# Substitutions in a minibinder against a Devosia DUF6894 family protein

The target is a DUF6894 family protein from Devosia, possibly a single domain of it.

Target sequence: MPRYFFDTDDGTELLRDNEGSELADEHAARDEASLSMAELAKEYIAGSPLQKNVTMWVRNEQGEAVLQLSLTFATRIPKGVSSHF

Starting minibinder: DNEEEESSKERLAILIKMVMQILDIIVEALRKKYGDDIKINMSLNVEDENDDDDKPNKSAEGVITVTKKKDDDDDDKEIMEISLTLTMMELN

Modelled complex:
Amino acid sequence: MPRYFFDTDDGTELLRDNEGSELADEHAARDEASLSMAELAKEYIAGSPLQKNVTMWVRNEQGEAVLQLSLTFATRIPKGVSSHF
Amino acid sequence: DNEEEESSKERLAILIKMVMQILDIIVEALRKKYGDDIKINMSLNVEDENDDDDKPNKSAEGVITVTKKKDDDDDDKEIMEISLTLTMMELN
Repeated sequence: MPRYFFDTDDGTELLRDNEGSELADEHAARDEASLSMAELAKEYIAGSPLQKNVTMWVRNEQGEAVLQLSLTFATRIPKGVSSHF
Repeated sequence: DNEEEESSKERLAILIKMVMQILDIIVEALRKKYGDDIKINMSLNVEDENDDDDKPNKSAEGVITVTKKKDDDDDDKEIMEISLTLTMMELN
């Protein structure tokens, strides 16, 4: 059963996945990467950052990156809206 | 003879599915955080630019606009705009 590794760089910290996950194929790995990225985006909403850039790589057992996802997330508060937010 | 177009459409469909999953989770989180007196609008724009270089990556942009409803007001007030861009590159 193939194993895939999910590395993440949020611009401040590179987190290498040394455990990996056993997934059926690259389609499953793609789905897992998408869900992981969505969970990170959810955390950004809770923290309310103005801008965040995240890059995720999916690696196979040979150490080769087979997919790269990059998410840019930005929150803007329009002019003259609530000054206490 | 249109196999290149079919492969490009498949990658685009995958990207759209990923972006929709991310947007769905974000909308759910916004509703939990701000409750029911907000209105959430979403727009999705996919850039498939193939006039210069055949770029191996695809990008989609999502914009979420959060507005606050007023009682009898004709104007909704935009209180937040969230922009996200997802870029996918398959490395084979």

Every structure and binding outcome described here is computed, and none has been measured.

## S83N

S83N leaves predicted binding about the same as in the starting design. This position in the binder's third strand hydrogen-bonds to target A74 through the backbone, which serine and asparagine can do equally well.

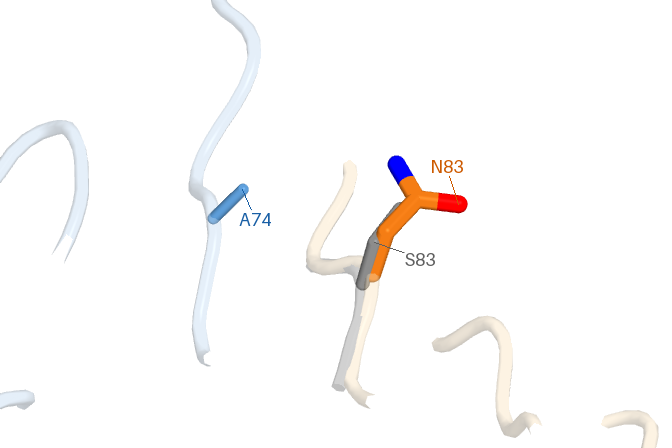
S83N beside target A74, with the old side chain gray, the new one orange and the target blue. These views use one predicted model apiece and draw its polar contacts as dashes; the text goes by what most predictions agree on, which may be fewer bonds.

## I25W/L30G/E81D/L84Q

I25W/L30G/E81D/L84Q brings a large predicted loss. In the starting design, I25 and L30 of the binder's first helix rest against target A38, K42 and I45, while strand residues E81 and L84 form a salt bridge with target R76 and touch target L71, respectively. The variant cannot be placed reliably, so disrupted nonpolar packing is only a plausible cause.

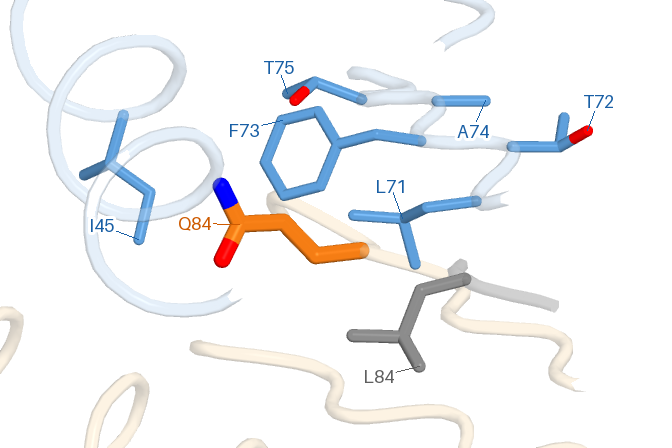
L84Q laid onto the earlier pose, near target I45 and L71 to T75.

## K17I/Q21L/E81Q/M88L

K17I/Q21L/E81Q/M88L is predicted to bind worse. Neither new helix side chain holds a steady contact, and binder Q21's hydrogen bond to target S34 disappears. Binder Q81 keeps the backbone bond to target R76 but, being uncharged, loses the salt bridge. Binder L88 retains target L67 and L69 and adds R30, which may not compensate for the missing polar interactions.

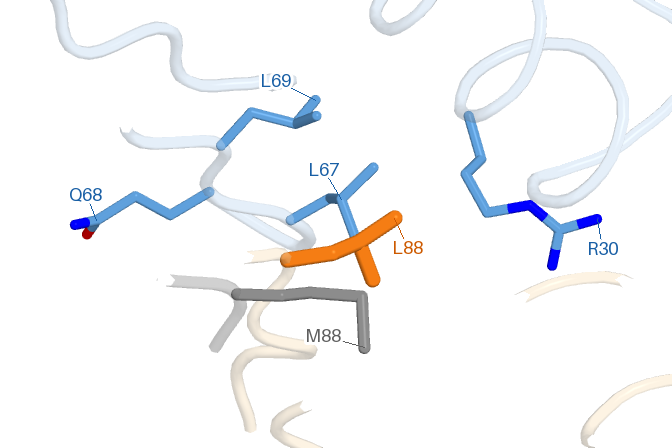
M88L with target R30, L67, Q68 and L69.

## L30M/E78Q/L84A/L86Y

The calculation disfavors L30M/E78Q/L84A/L86Y. Binder M30 lets go of target I45, and Q78 only grazes target P78. Binder positions 84 and 86 both leave target L71: the alanine meets target F73, while the tyrosine hydrogen-bonds to target S34 and lies against M37 and L69. Binder I14 and M18 also lose target R30, so the tyrosine's new contacts come amid losses along the helix.

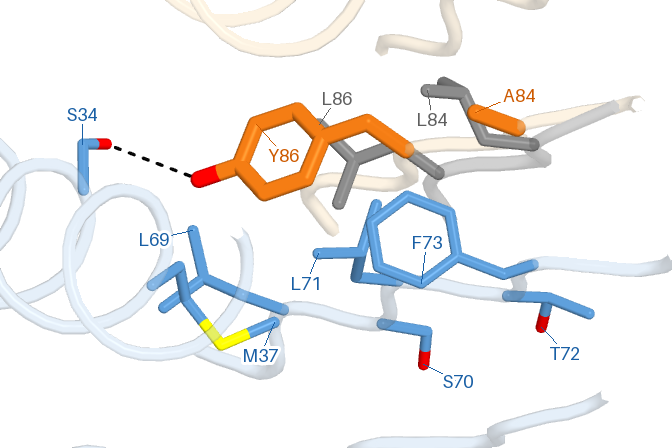
L86Y and L84A with target S34, M37 and L69 to F73.

## K17R/E78K/S83L/L91I

K17R/E78K/S83L/L91I makes little predicted difference. Binder R17 remains marginal to target D31, and K78 still touches target P78 despite the reversed charge. Binder L83 keeps its backbone bond and adds packing on target R76, while I91 gives up target L67 but retains A65 and V66. These positions appear tolerant, although opposing effects could cancel.

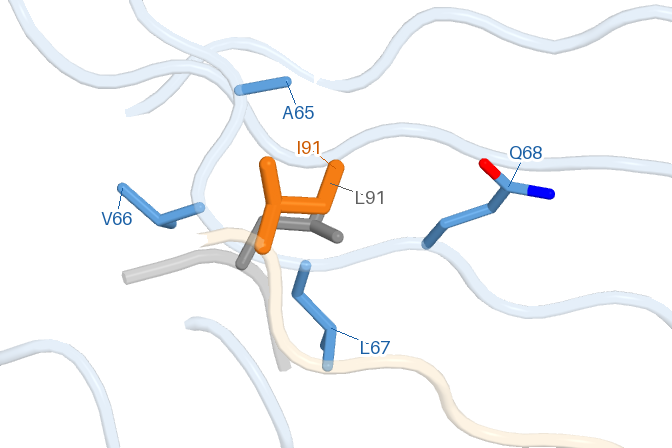
L91I beside target A65 to Q68.

## K17L/L84R/M88F/M89R

K17L/L84R/M88F/M89R is expected to be a much weaker binder, and yields no dependable pose. Binder L84 had lain against target L71 and M88 against target L67 and L69, whereas K17 was peripheral and M89 bonded through its backbone. A charge at 84 or a rigid ring at 88 may fit this nonpolar surface poorly, but neither is tested alone.

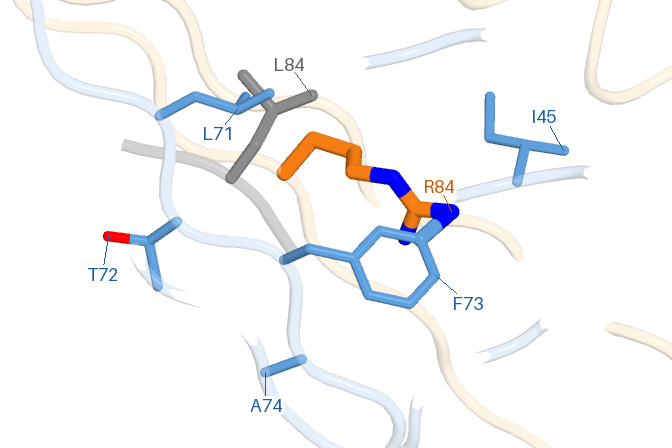
L84R near target I45 and L71 to A74.

## I22L

With I22L, predicted binding is essentially unchanged. The helix residue keeps target A38 but loses M37, and binder I26 and L84 lose target A41 and L71, respectively. Those particular contacts seem dispensable here.

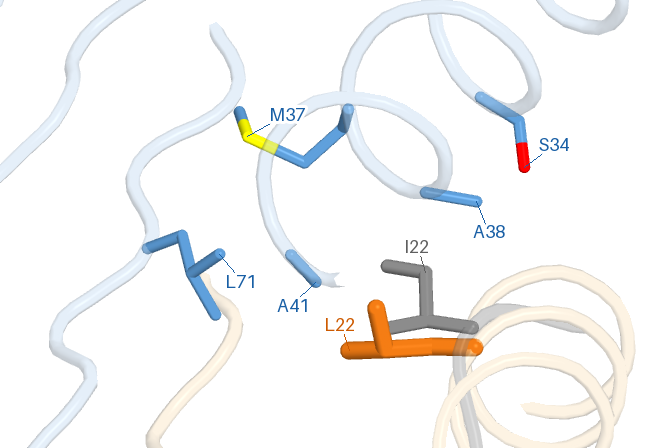
I22L among target S34, M37, A38, A41 and L71.

## E78I

E78I is neither favored nor disfavored by the calculation. Isoleucine touches target P78 as glutamate and lysine do, suggesting that charge matters little at this strand position.

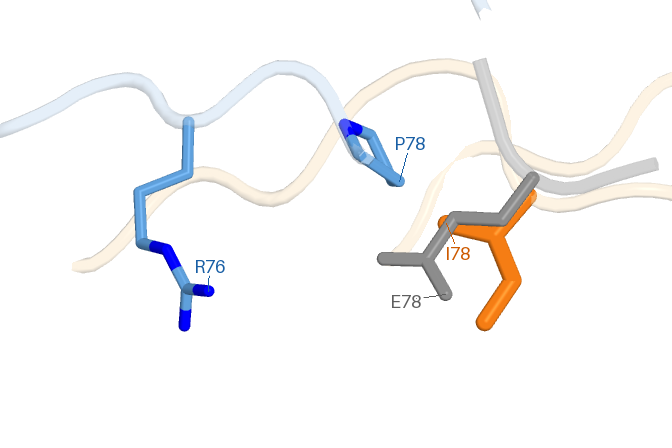
E78I beside target R76 and P78.

## L86I

L86I gives a predicted gain and replaces the starting design as the running best. The side chain moves from target L71 to L67 and L69 as the pose shifts. The strand pairing slides by two residues, so binder T85, for example, now bonds to target S70 instead of T72. In the helix, binder K33 gains packing on target I45 and a bond to the A46 backbone, while Q21 loses its bond to target S34.

Isoleucine branches at its β-carbon and generally suits strands, which may help it settle against the target's leucines. The substitution acts alone, but its benefit may be spread across the rearranged interface.

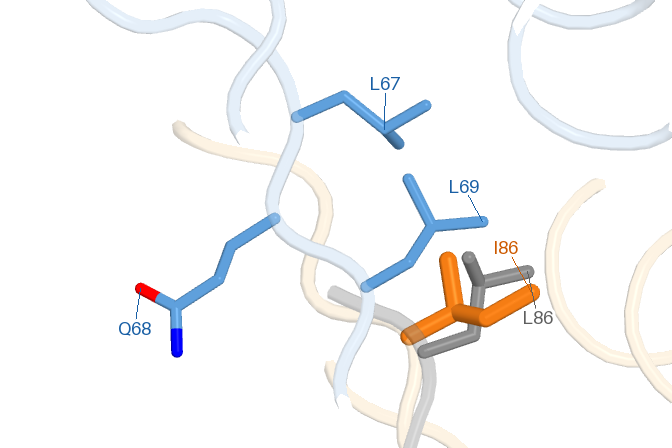
L86I with target L67, Q68 and L69, the old binder laid onto the new pose.

## I25L/L30E/T85I/M89H

I25L/L30E/T85I/M89H is far inferior to the running best by the score. Binder L25 keeps target K42 but loses A38, and the charged E30 no longer holds the nonpolar target I45. The strand slips back, with binder I85 bonding to target T72 and H89 to target Q68, and position 89 loses its packing on target A65 and V66. Poorer packing in both regions could contribute.

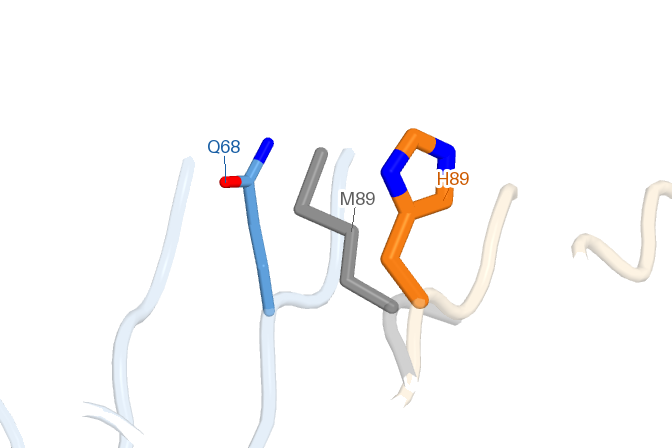
M89H beside target Q68, the old binder laid onto the new pose.

## I79E

I79E is predicted to bind about as well as the running best. The strand residue loses its backbone bond to target R76, and the original pairing returns, with binder E81 bonded to target R76 and S83 to target A74. Strand alignment alone therefore seems insufficient to explain either the gain with L86I or the preceding loss.

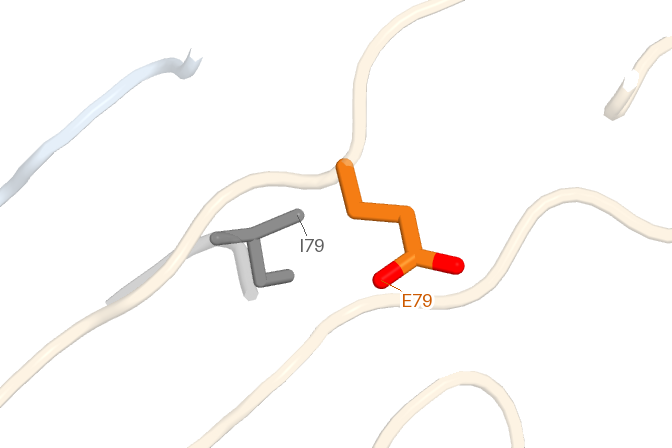
I79E, the old binder laid onto the new pose, with no target residue close enough to draw.

## M18L/I22R/M80Q/M89P

M18L/I22R/M80Q/M89P is predicted to bind better and becomes the running best, carrying L86I with it. Where binder I22 only packed on target S34 and A38, R22 keeps both, reaches L35, forms a salt bridge with D31, and hydrogen-bonds to S34 and the D31 backbone. Arginine suits this mixed surface because its long stem can pack while its charged tip bonds.

Binder Q80 retains methionine's contact with target F73 and adds hydrogen bonds to target S48 and T75. Binder L18 keeps target R30 and exchanges L67 for S34. Binder P89, lacking an amide hydrogen, gives up the backbone bond to target V66 but nestles against A65, V66 and L67. Elsewhere, binder E6 engages target H27 and R30, and L84 leaves target L71. The new polar bonds are a likely source of the gain, though no substitution is isolated.

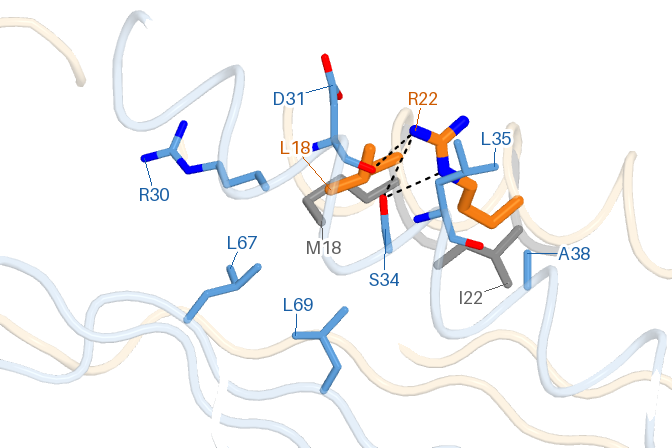
I22R and M18L with target R30, D31, S34, L35, A38, L67 and L69.

## S83N

On this background, S83N produces no appreciable predicted change. Its partner is now target T72, but the bond again runs between backbones and appears indifferent to the side chain.

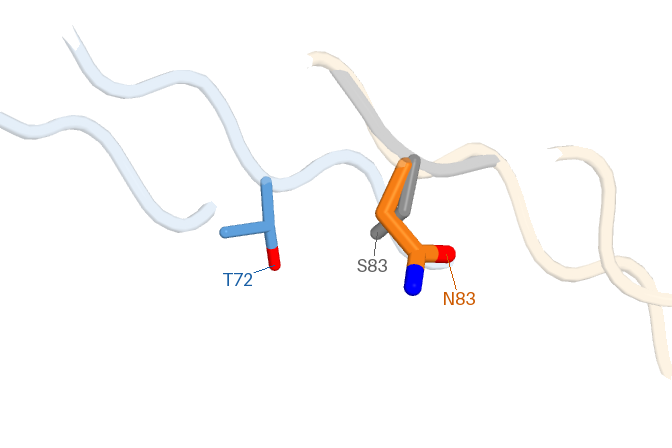
S83N beside target T72.

## L15M/L18W/I25R/K33R

The calculation strongly disfavors L15M/L18W/I25R/K33R and finds no reliable placement for it. Binder L15 had scarcely reached the target, but L18 lay against target R30 and S34, I25 against target A38 and K42, and K33 bonded to target I45, A46 and S48. Tryptophan may crowd the helices, and arginine at 25 would bring a like charge toward target K42.

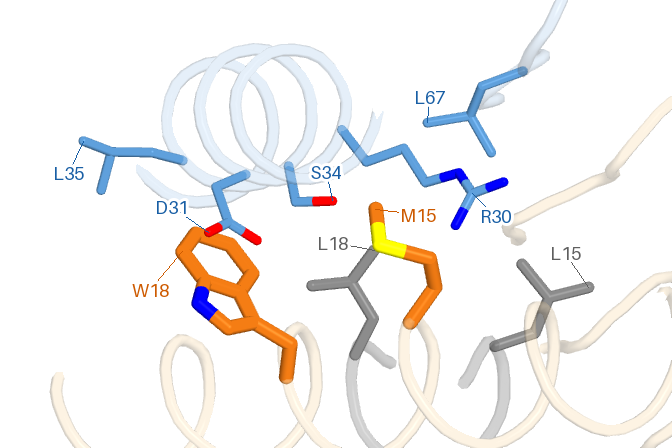
L18W and L15M near target R30, D31, S34, L35 and L67.

## I26L/L30K/I79P/Q80K

A large predicted loss follows I26L/L30K/I79P/Q80K, leaving the pose uncertain. In the running best, binder I26 and L30 cover target A38, A41 and I45, I79 bonds to the target R76 backbone, and Q80 bonds to target S48 and T75. Proline can interrupt strand pairing, and the lysines place charge near target I45 and F73. Any of these might contribute.

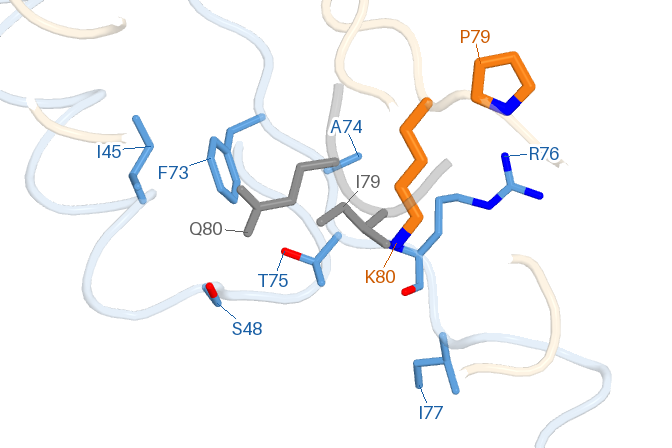
Q80K and I79P laid onto the earlier pose, near target I45, S48 and F73 to I77.

## I14T/R22K/E78A/L84D

I14T/R22K/E78A/L84D is predicted to bind far worse, again without a trustworthy pose. Lysine preserves binder R22's charge but offers fewer ways to bond with target D31 and S34. Binder E78 had touched target R76, while I14 and L84 made only glancing contact. Aspartate is poorly suited to strands and might unsettle the binder itself, so R22K cannot be singled out.

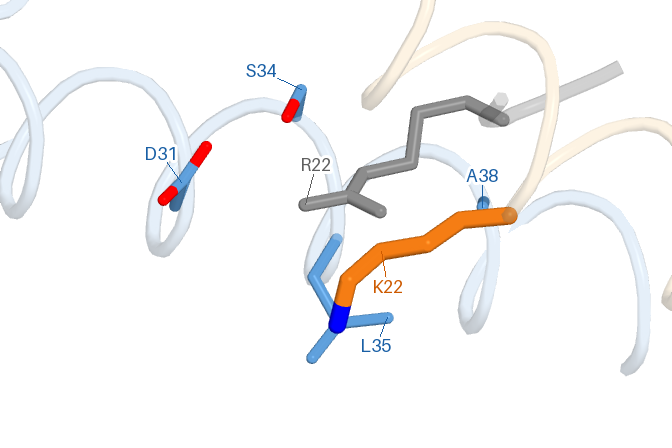
R22K laid onto the earlier pose, with target D31, S34, L35 and A38.

## L15M/L18Y/Y34G/K77R

L15M/L18Y/Y34G/K77R is expected to be a far weaker binder. Binder Y18 bonds to the target H27 backbone and packs on R30 and D31, but leaves S34. Binder M15 and G34 hold no steady contact, and R77 loosens from target P78. Binder E6 also loses its bonds to target H27 and R30, and Q80 its bond to target T75. As with tryptophan, a ring at 18 may be too bulky, though glycine could also weaken the helix.

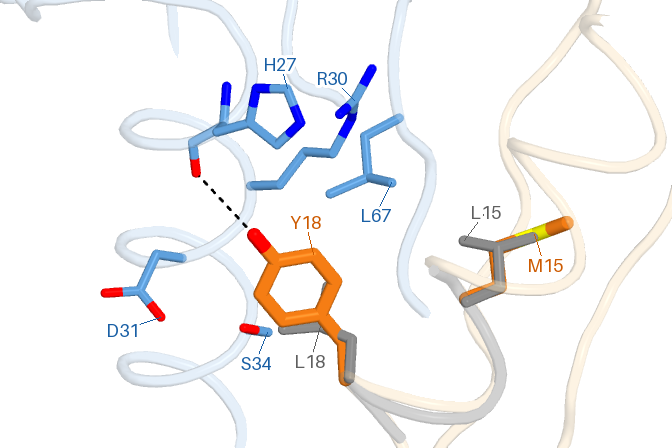
L18Y and L15M with target H27, R30, D31, S34 and L67.

## K69S

K69S has no clear predicted effect and is not retained. Neither side chain makes lasting contact with the target from this binder loop.

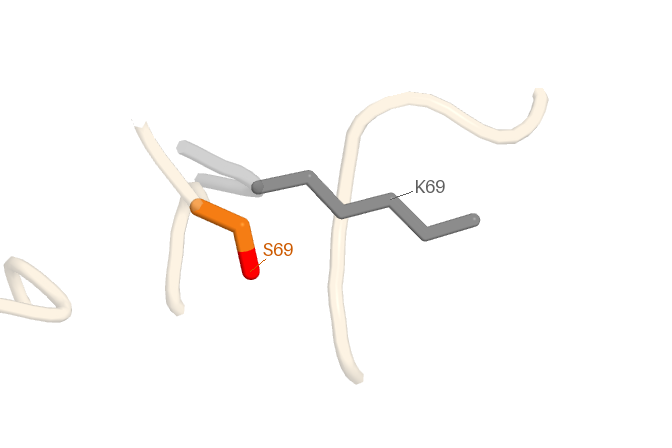
K69S, with no target residue close enough to draw.

## The final design and the target's preferences

The best design overall is M18L/I22R/M80Q/L86I/M89P. It is predicted to bind far better than the starting design, and its interface is modelled with confidence.

Final sequence: DNEEEESSKERLAILIKLVMQRLDIIVEALRKKYGDDIKINMSLNVEDENDDDDKPNKSAEGVITVTKKKDDDDDDKEIQEISLTITMPELN

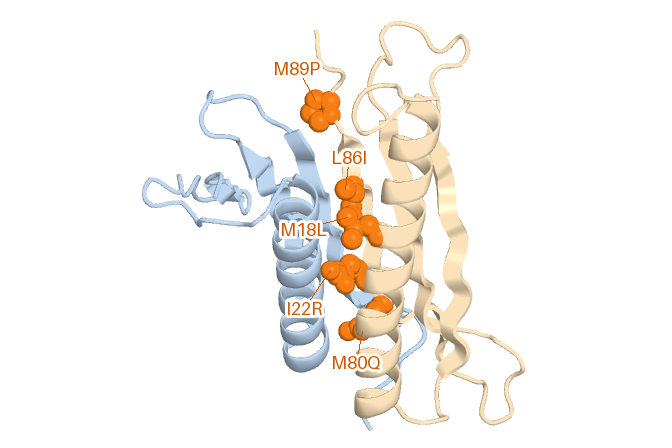
The final complex, with the target pale blue, the binder pale orange and the substituted side chains as orange spheres.

The predictions favor a binder that lays a helix along target R30 to A46 and pairs a strand with target Q68 to R76. On the binder helix, they favor a moderately sized aliphatic residue at 18, arginine at 22 for target D31 and S34, and nonpolar I25, I26 and L30 against target A38, A41, K42 and I45. Binder E6 and K33 add polar bonds at either end.

On the binder strand, isoleucine at 86, facing target L67 and L69, is the only substitution with a predicted gain by itself. The favored combination also has glutamine at 80 for target S48 and T75, I82 against target F73, and proline at 89 against target A65 to L67. Binder positions 69, 78 and 83 appear permissive.

Disfavored designs carry aromatic rings at binder position 18, replacements for I25 or L30, polar or charged residues at 84, or proline within the paired strand. These are features to avoid provisionally, since each appears only alongside other substitutions.